Reading the interface of a minibinder for S-adenosylmethionine decarboxylase

The target, S-adenosylmethionine decarboxylase proenzyme from TACK group archaea: MGGEIRIVQLGKHLLVELFGCKPEIIDNEKFLEKILVEGLLEAGSKILGKFFYKFQPQGVTGVIAIAESHLTIHTWPEKGYAALDIFTCGSRMDPWKVYKRIIGEIKPNAAKVLELGRGPLTKPKIVEEILVR

The starting binder, 64 residues long: GLEEKLREVVEEYARDRSKFIKYVLRKDVSLEEKARAIDAYFEKAEKLIAEMWELYDEIKRAEQ

Predicted starting complex, target first:
Amino acid sequence: MGGEIRIVQLGKHLLVELFGCKPEIIDNEKFLEKILVEGLLEAGSKILGKFFYKFQPQGVTGVIAIAESHLTIHTWPEKGYAALDIFTCGSRMDPWKVYKRIIGEIKPNAAKVLELGRGPLTKPKIVEEILVR
Amino acid sequence: GLEEKLREVVEEYARDRSKFIKYVLRKDVSLEEKARAIDAYFEKAEKLIAEMWELYDEIKRAEQ
């Protein structure tokens, strides 16, 4: 074996906060499930389980388990705000592909993203506030 | 240091999240129990995420 041994991170989180979301968009459980599942499949993930819950009078929580990874979302339509966390192990799935699909569908006014590695060599990285029209 | 503290907060967040995800995907847990778990999880997670941002800002300032 003459190849390079690659040091593999234990995983990373994209912690995403979406601001200025239309309430009717982020209160729509079926729509959110559809775009999250589609985004994960497009990124090459296999869905192992999911749970979505619609709160009254408003708000949605979603949890999707994928192979050695997972995604969660929770929405506050009354605030136009959503919190999304995309966790991946290694390099099996690019969470930024999922993120880009989601902001294209929800079309928030702004997003804040914190990329966090897990494990002893964790280095935090903020990826820019994004103004979305 | 600040980087070690941030790592500790991230790991606590990740452990809580892993337990939460496993719990709400269980078929033997009632919808009411899952809803209560959601409330509890996000109440704590909000505080941990706020702490992550505070620590990140301090790390950024220390690099100037």

The site is mostly a face of target strands, with an aromatic patch (Phe51, Tyr53, Phe55), a polar stretch (His70, Thr72, Asp85) and a hydrophobic patch (Leu114, Leu116, Pro124). Two binder helices lie across it. All structures and outcomes here are computed, and none has been confirmed by experiment.

Each step mutates the current lead, initially the starting binder, and is judged against it. Mutated residues are always the binder's, and the partners they touch are the target's.

1. Binder Arg17 hydrogen-bonds to target His70 and Thr72 and forms a salt bridge with Asp85, while Leu31 rests against Phe51 and Tyr53. Should you prioritize R17K with L31K? Prediction: No, deprioritize it; expected binding falls sharply. Lys17 keeps the salt bridge but loses hydrogen bonds to His70 and the Asp85 backbone, and Lys31 leaves Phe51. Lysine probably replaces neither arginine's branched donor group nor leucine's greasy surface.

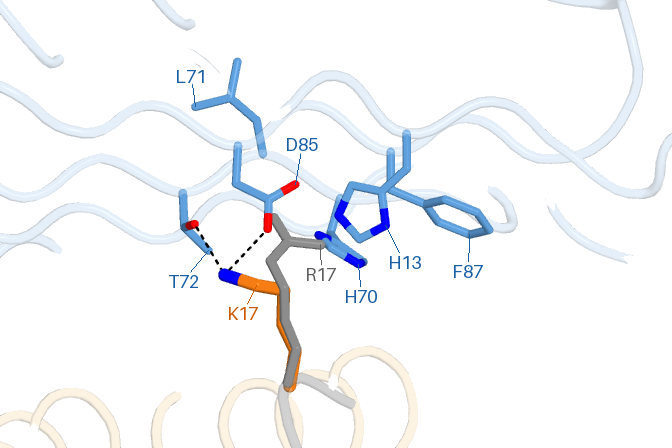
R17K beside target His70, Thr72 and Asp85, with the old side chain gray, the new one orange and target residues blue. These views use one predicted model apiece and draw its polar contacts as dashes; the discussion ignores those that don't recur across predictions.

2. Binder Glu11 pairs with target Arg118 and hydrogen-bonds to the Gly119 backbone, and Leu31 sits on the aromatic patch. Does E11S with L31F weaken the interaction? Prediction: Yes, the modelled interaction weakens greatly. No reliable bound arrangement emerges, so contacts cannot explain the loss.

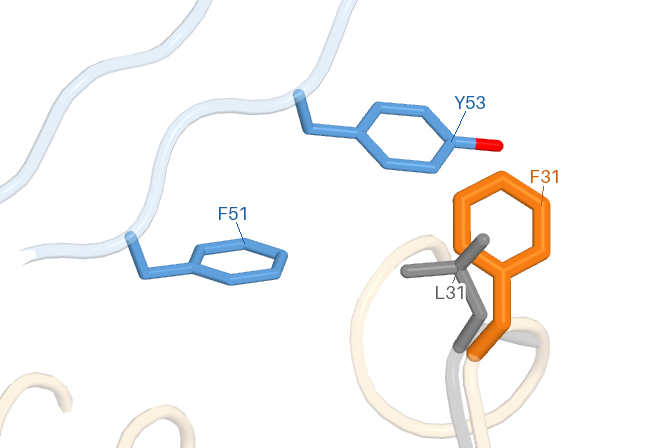
L31F, overlaid on the current lead's pose, beside target Phe51 and Tyr53.

3. Early in the first helix, binder Leu6 touches target Pro124, and Arg7 hydrogen-bonds to the Pro120 backbone. Does the L6V, R7N variant lose affinity? Prediction: Yes, much of the predicted affinity is lost. Neither new residue holds a lasting contact, and the binder shifts. The shorter side chains may leave this end unanchored.

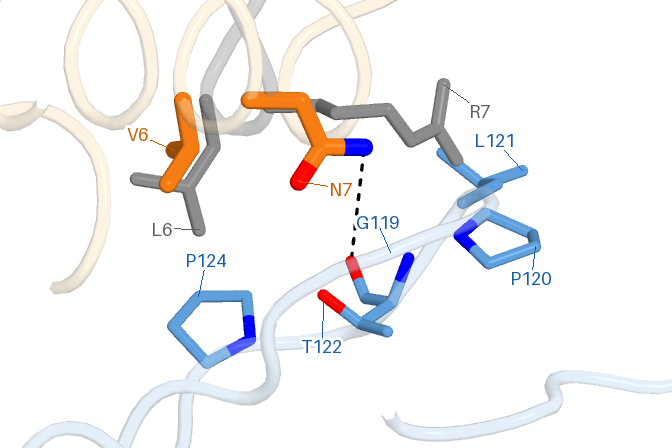
L6V and R7N near target Pro120 and Pro124.

4. Binder Arg17 engages the polar stretch, and Phe42, on the second helix, leans on target His74. Is R17G with F42M worth prioritizing? Prediction: No, computed binding drops steeply. Met42 reaches both His74 and Trp76, but Gly17 has no stable partner. Glycine removes the salt bridge and may also loosen the helix.

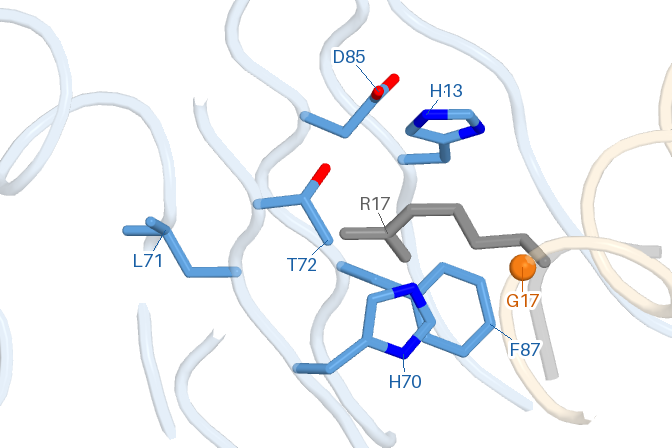
R17G opposite target His70, Thr72 and Asp85.

5. Binder Arg7 holds target Pro120, and Val24 meets Phe51 and Val63. Does R7N with V24L weaken the interaction? Prediction: Yes, it is expected to weaken. Leu24 keeps the same partners, whereas Asn7 touches Pro124 instead. The lost backbone hydrogen bond to Pro120 is a plausible cost.

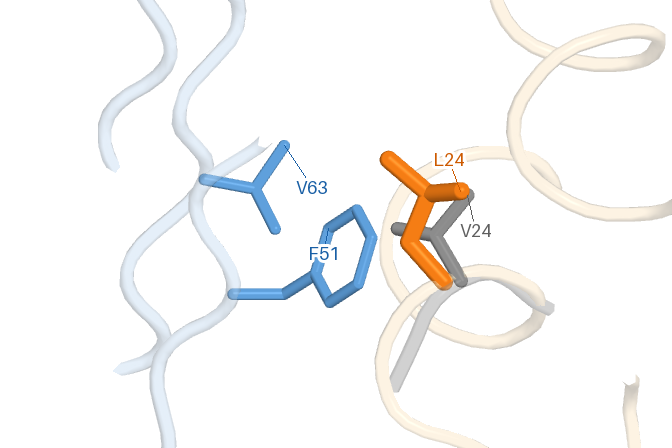
V24L beside target Phe51 and Val63.

6. Binder Ala14 lies against target Arg118, and Ala35 against Tyr53. Does the A14D, A35V variant lose affinity? Prediction: No, predicted affinity is roughly preserved, and the current lead stays. Val35 still meets Tyr53. Asp14 forms a salt bridge with Arg118 as binder Glu11 loses its own, so the exchange may simply cancel out.

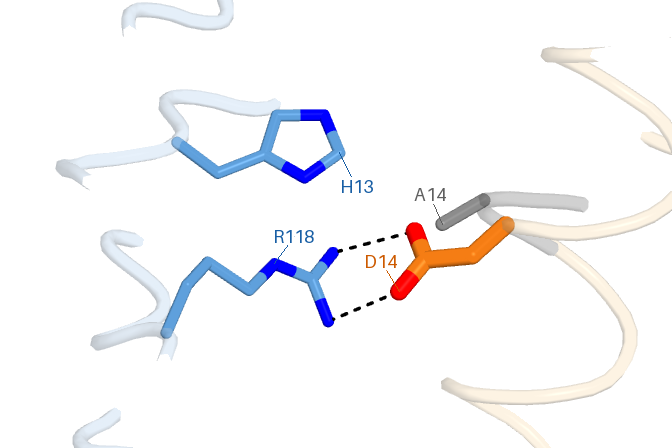
A14D near target His13 and Arg118.

7. Binder Tyr13 and Arg17 both hydrogen-bond to target Asp85, Met52 covers Leu15 and Leu116, and Tyr56 covers Pro124 and Ile126. Should you prioritize Y13I, R17H, M52E and Y56W together? Prediction: No, expected binding falls heavily. The binder cannot be placed with confidence. Removing Asp85's partners and putting a charge against leucines could both contribute.

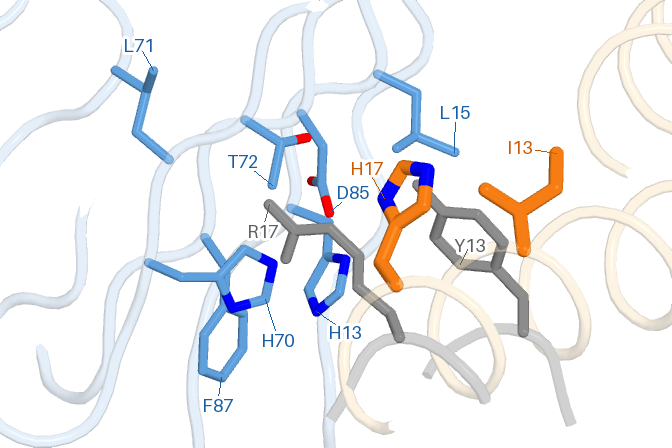
R17H and Y13I near target Leu15, His70 and Asp85.

8. Binder Glu11 pairs with target Arg118, Tyr13 and Arg17 share Asp85, and Tyr56 lies on Pro124 and Ile126. Do E11Y, Y13H, R17K and Y56F weaken the interaction? Prediction: Yes, the modelled interaction weakens severely. With no dependable pose to inspect, disruption around Asp85 is only one possible cause.

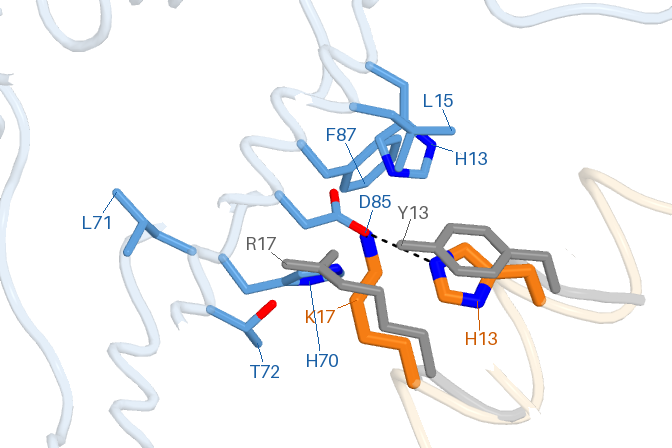
R17K and Y13H near target Leu15, Thr72 and Asp85.

9. Binder Tyr13 touches target Leu15 while bonding to Asp85, and Phe42 contacts His74. Does the Y13R, F42M variant lose affinity? Prediction: Yes, the predicted loss is large. No convincing complex forms. Arginine could in principle pair with aspartate, but may be a poor substitute for a ring beside Leu15; Met42 could share the blame.

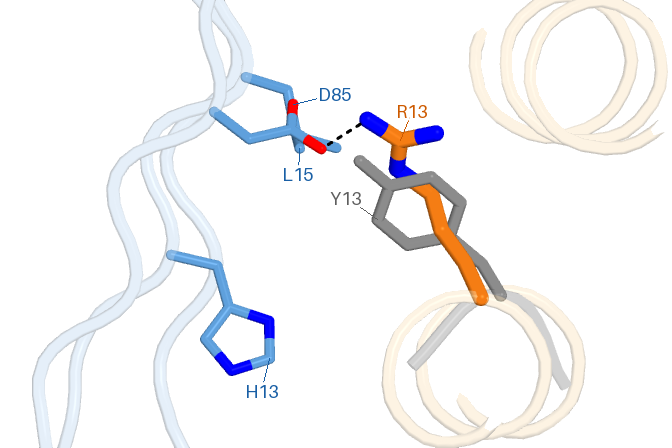
Y13R among target His13, Leu15 and Asp85.

10. Binder Arg17 spans the polar stretch, and Val24 fits against target Phe51 and Val63. Should R17K with V24H be a priority? Prediction: No, computed binding falls. The binder docks differently, with Lys17 retaining Asp85 but bonding to the Val16 and Leu84 backbones, and His24 landing on Leu114 and Pro124. The pair apparently suits the original arrangement poorly.

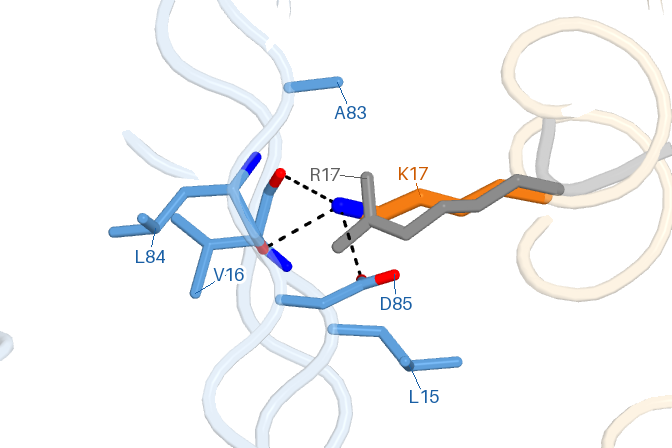
R17K near target Val16, Leu84 and Asp85, with the old binder overlaid on the variant's pose.

11. Binder Leu6 touches only target Pro124, and Ala14 adjoins Arg118. Does L6F with A14D weaken the interaction? Prediction: No, the modelled interaction tightens, and this variant becomes the current lead. Phe6 spreads over Leu114, Leu116 and Pro124, while Asp14 takes over the Arg118 salt bridge. Binder Trp53 gains a hydrogen bond to target Glu17, and binder Arg17 lets go of Thr72. Since A14D brought no net gain alongside A35V in step 6, the ring's broader coverage is the likelier cause, though it is not tested alone.

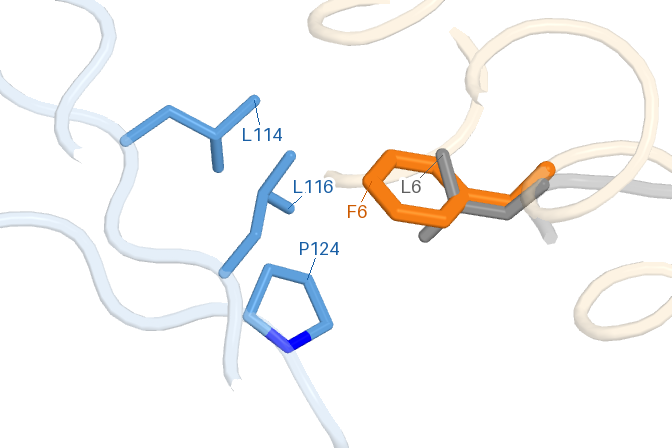
L6F beside target Leu114, Leu116 and Pro124.

12. Binder Ala35 contacts target Tyr53 and Phe42 contacts His74, while Asp39 only grazes Phe55, as Ile49 does Leu15 and Glu17. Does the A35K, D39H, F42Y, I49V variant lose affinity? Prediction: No, it gains predicted affinity, and all four mutations join the current lead. Lys35 lies along Tyr53 and Phe55, His39 settles on Phe55, and Tyr42 spans His74 and Trp76; Val49 remains peripheral. Fuller coverage of the target's rings probably helps, but no single mutation can take the credit.

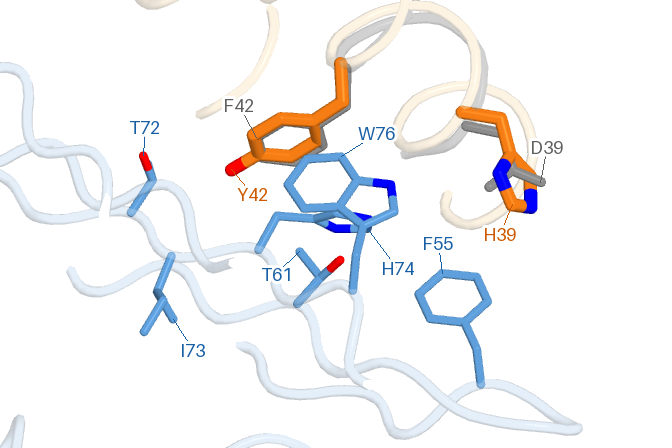
F42Y and D39H near target Phe55, His74 and Trp76.

13. Binder Tyr13 and Arg17 bond to target Asp85, Leu25 touches Lys50 and Val63, and Ile38 touches Phe55 and Thr61. Should you prioritize Y13F, R17V, L25I and I38L? Prediction: No, expected binding drops far. Ile25 trades Val63 for Gly49, and Leu38 adds Tyr53. Phe13 still touches Asp85 and Val17 meets His70, but neither side chain can hydrogen-bond, which probably leaves Asp85's charge unsatisfied.

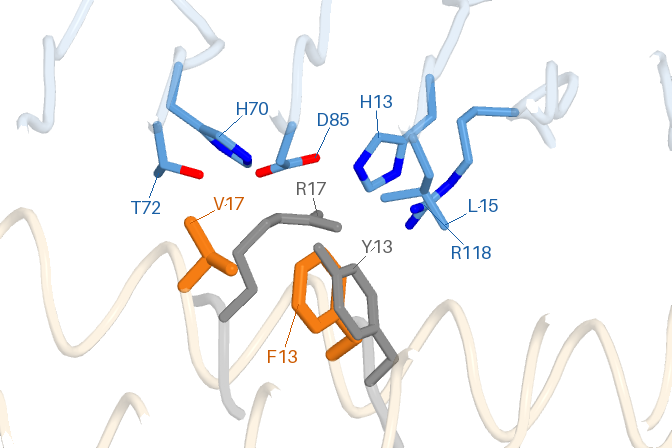
R17V and Y13F near target Leu15, His70 and Asp85.

14. Binder Arg17 pairs with target Asp85 but sits near the like-charged Arg118, and Phe20 covers Val63. Does R17Y with F20K weaken the interaction? Prediction: Yes, the computed interaction is much weaker. The binder shifts, Tyr17 lies on the polar stretch without a salt bridge, and Lys20 merely brushes Thr72. Any relief from repulsion seems outweighed by the lost charge pair and hydrophobic contact.

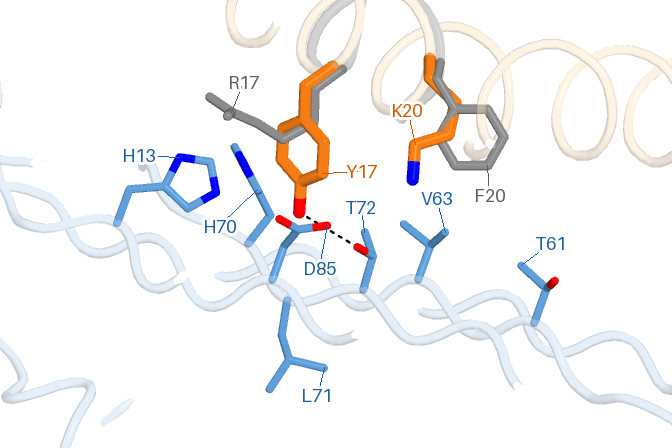
R17Y and F20K near target Val63, Thr72 and Asp85.

15. Binder Phe6 now covers target Leu116 and Pro124, Asp14 pairs with Arg118, Lys35 meets Tyr53 and Phe55, and Tyr42 meets His74 and Trp76. Does the F6L, D14A, K35A, Y42F variant lose affinity? Prediction: Yes, predicted affinity is lost. These positions give up Leu116, the salt bridge, Phe55 and Trp76, respectively. Binder Arg17 regains Thr72, but neither that nor the retained His39 and Val49 appears to compensate.

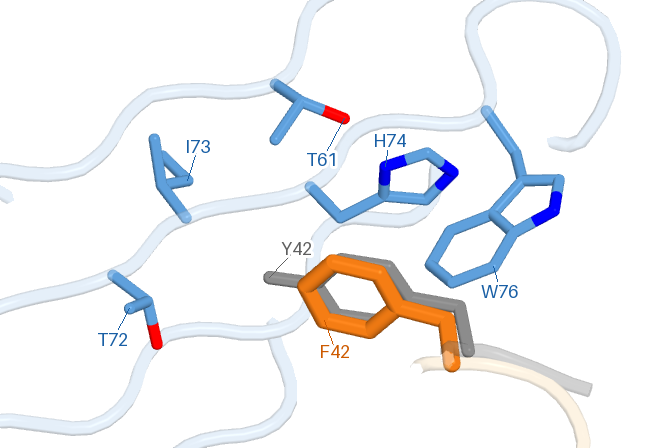
Y42F beside target His74 and Trp76.

16. Binder Glu3 skims target Lys123, Leu25 meets Lys50 and Val63, Met52 meets Leu15 and Leu114, and Tyr56 meets Ile126. Do E3N, L25I, M52F and Y56I deserve priority? Prediction: No, expected binding falls sharply. In a shifted pose, Asn3 has no steady partner, Ile25 hardly reaches the target, Phe52 keeps both leucines and Ile56 moves to Leu114. Isoleucine, which branches near the backbone, may fit these helical positions less well.

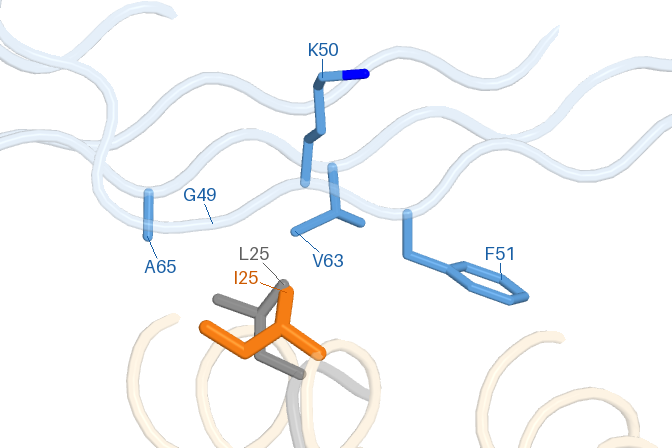
L25I near target Gly49, Lys50 and Val63.

17. Binder Phe6 rests on target Leu116 and Pro124, Leu31 on Phe51 and Tyr53, Tyr42 on His74 and Trp76, and Met52 on Leu15 and Leu114. Do F6Y, L31F, Y42R and M52Q weaken the interaction? Prediction: Yes, the modelled interaction weakens greatly. Phe31 keeps its partners, but Tyr6 loses Pro124, Gln52 loses Leu114, and Arg42 leaves His74 for Phe55 and the Thr75 backbone. Added polarity probably suits these largely nonpolar surfaces poorly.

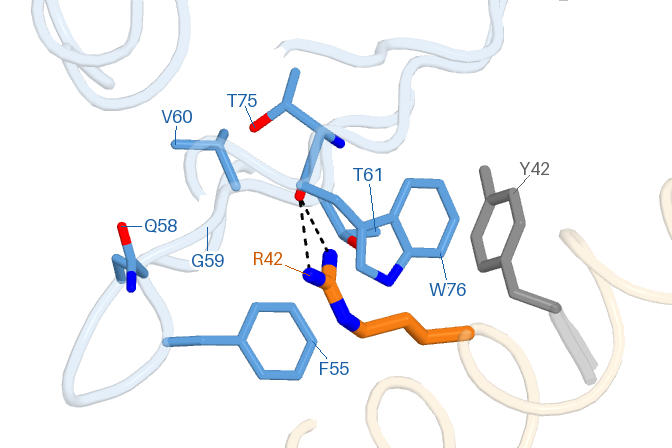
Y42R near target Phe55, Thr75 and Trp76.

The best design overall comes from step 12 and carries L6F, A14D, A35K, D39H, F42Y and I49V: GLEEKFREVVEEYDRDRSKFIKYVLRKDVSLEEKKRAIHAYYEKAEKLVAEMWELYDEIKRAEQ

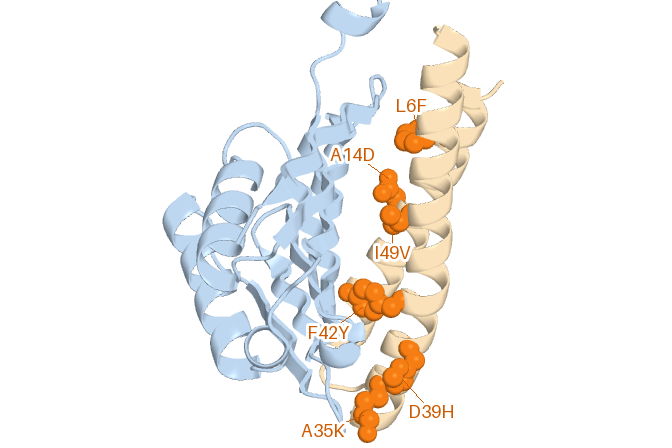
The final complex, with the target pale blue, the binder pale orange and side chains that differ from the start as orange spheres.

The predictions favor a binder that satisfies target Asp85, here with a hydroxyl from Tyr13 and a positive charge from Arg17. Every variant replacing either fares worse, although each also carries other mutations. An acidic binder residue, first Glu11 and later Asp14, answers target Arg118.

Around these polar contacts, the predictions favor broad nonpolar coverage. Binder Phe6, Val10, Met52, Trp53 and Tyr56 cover the hydrophobic patch and its neighbours, while Phe20, Ile21, Val24 and Leu25 surround target Val63. For the target's aromatic residues, the binder offers Leu31, Ile38, the long chain of Lys35 and the rings of His39 and Tyr42.

Judging from mutations made in groups, the predictions argue against shortening binder positions 6 and 7, putting charged or polar side chains at 20, 24, 31 or 52, and assuming that a similar residue, such as lysine at 17 or isoleucine at 25, is a safe substitute.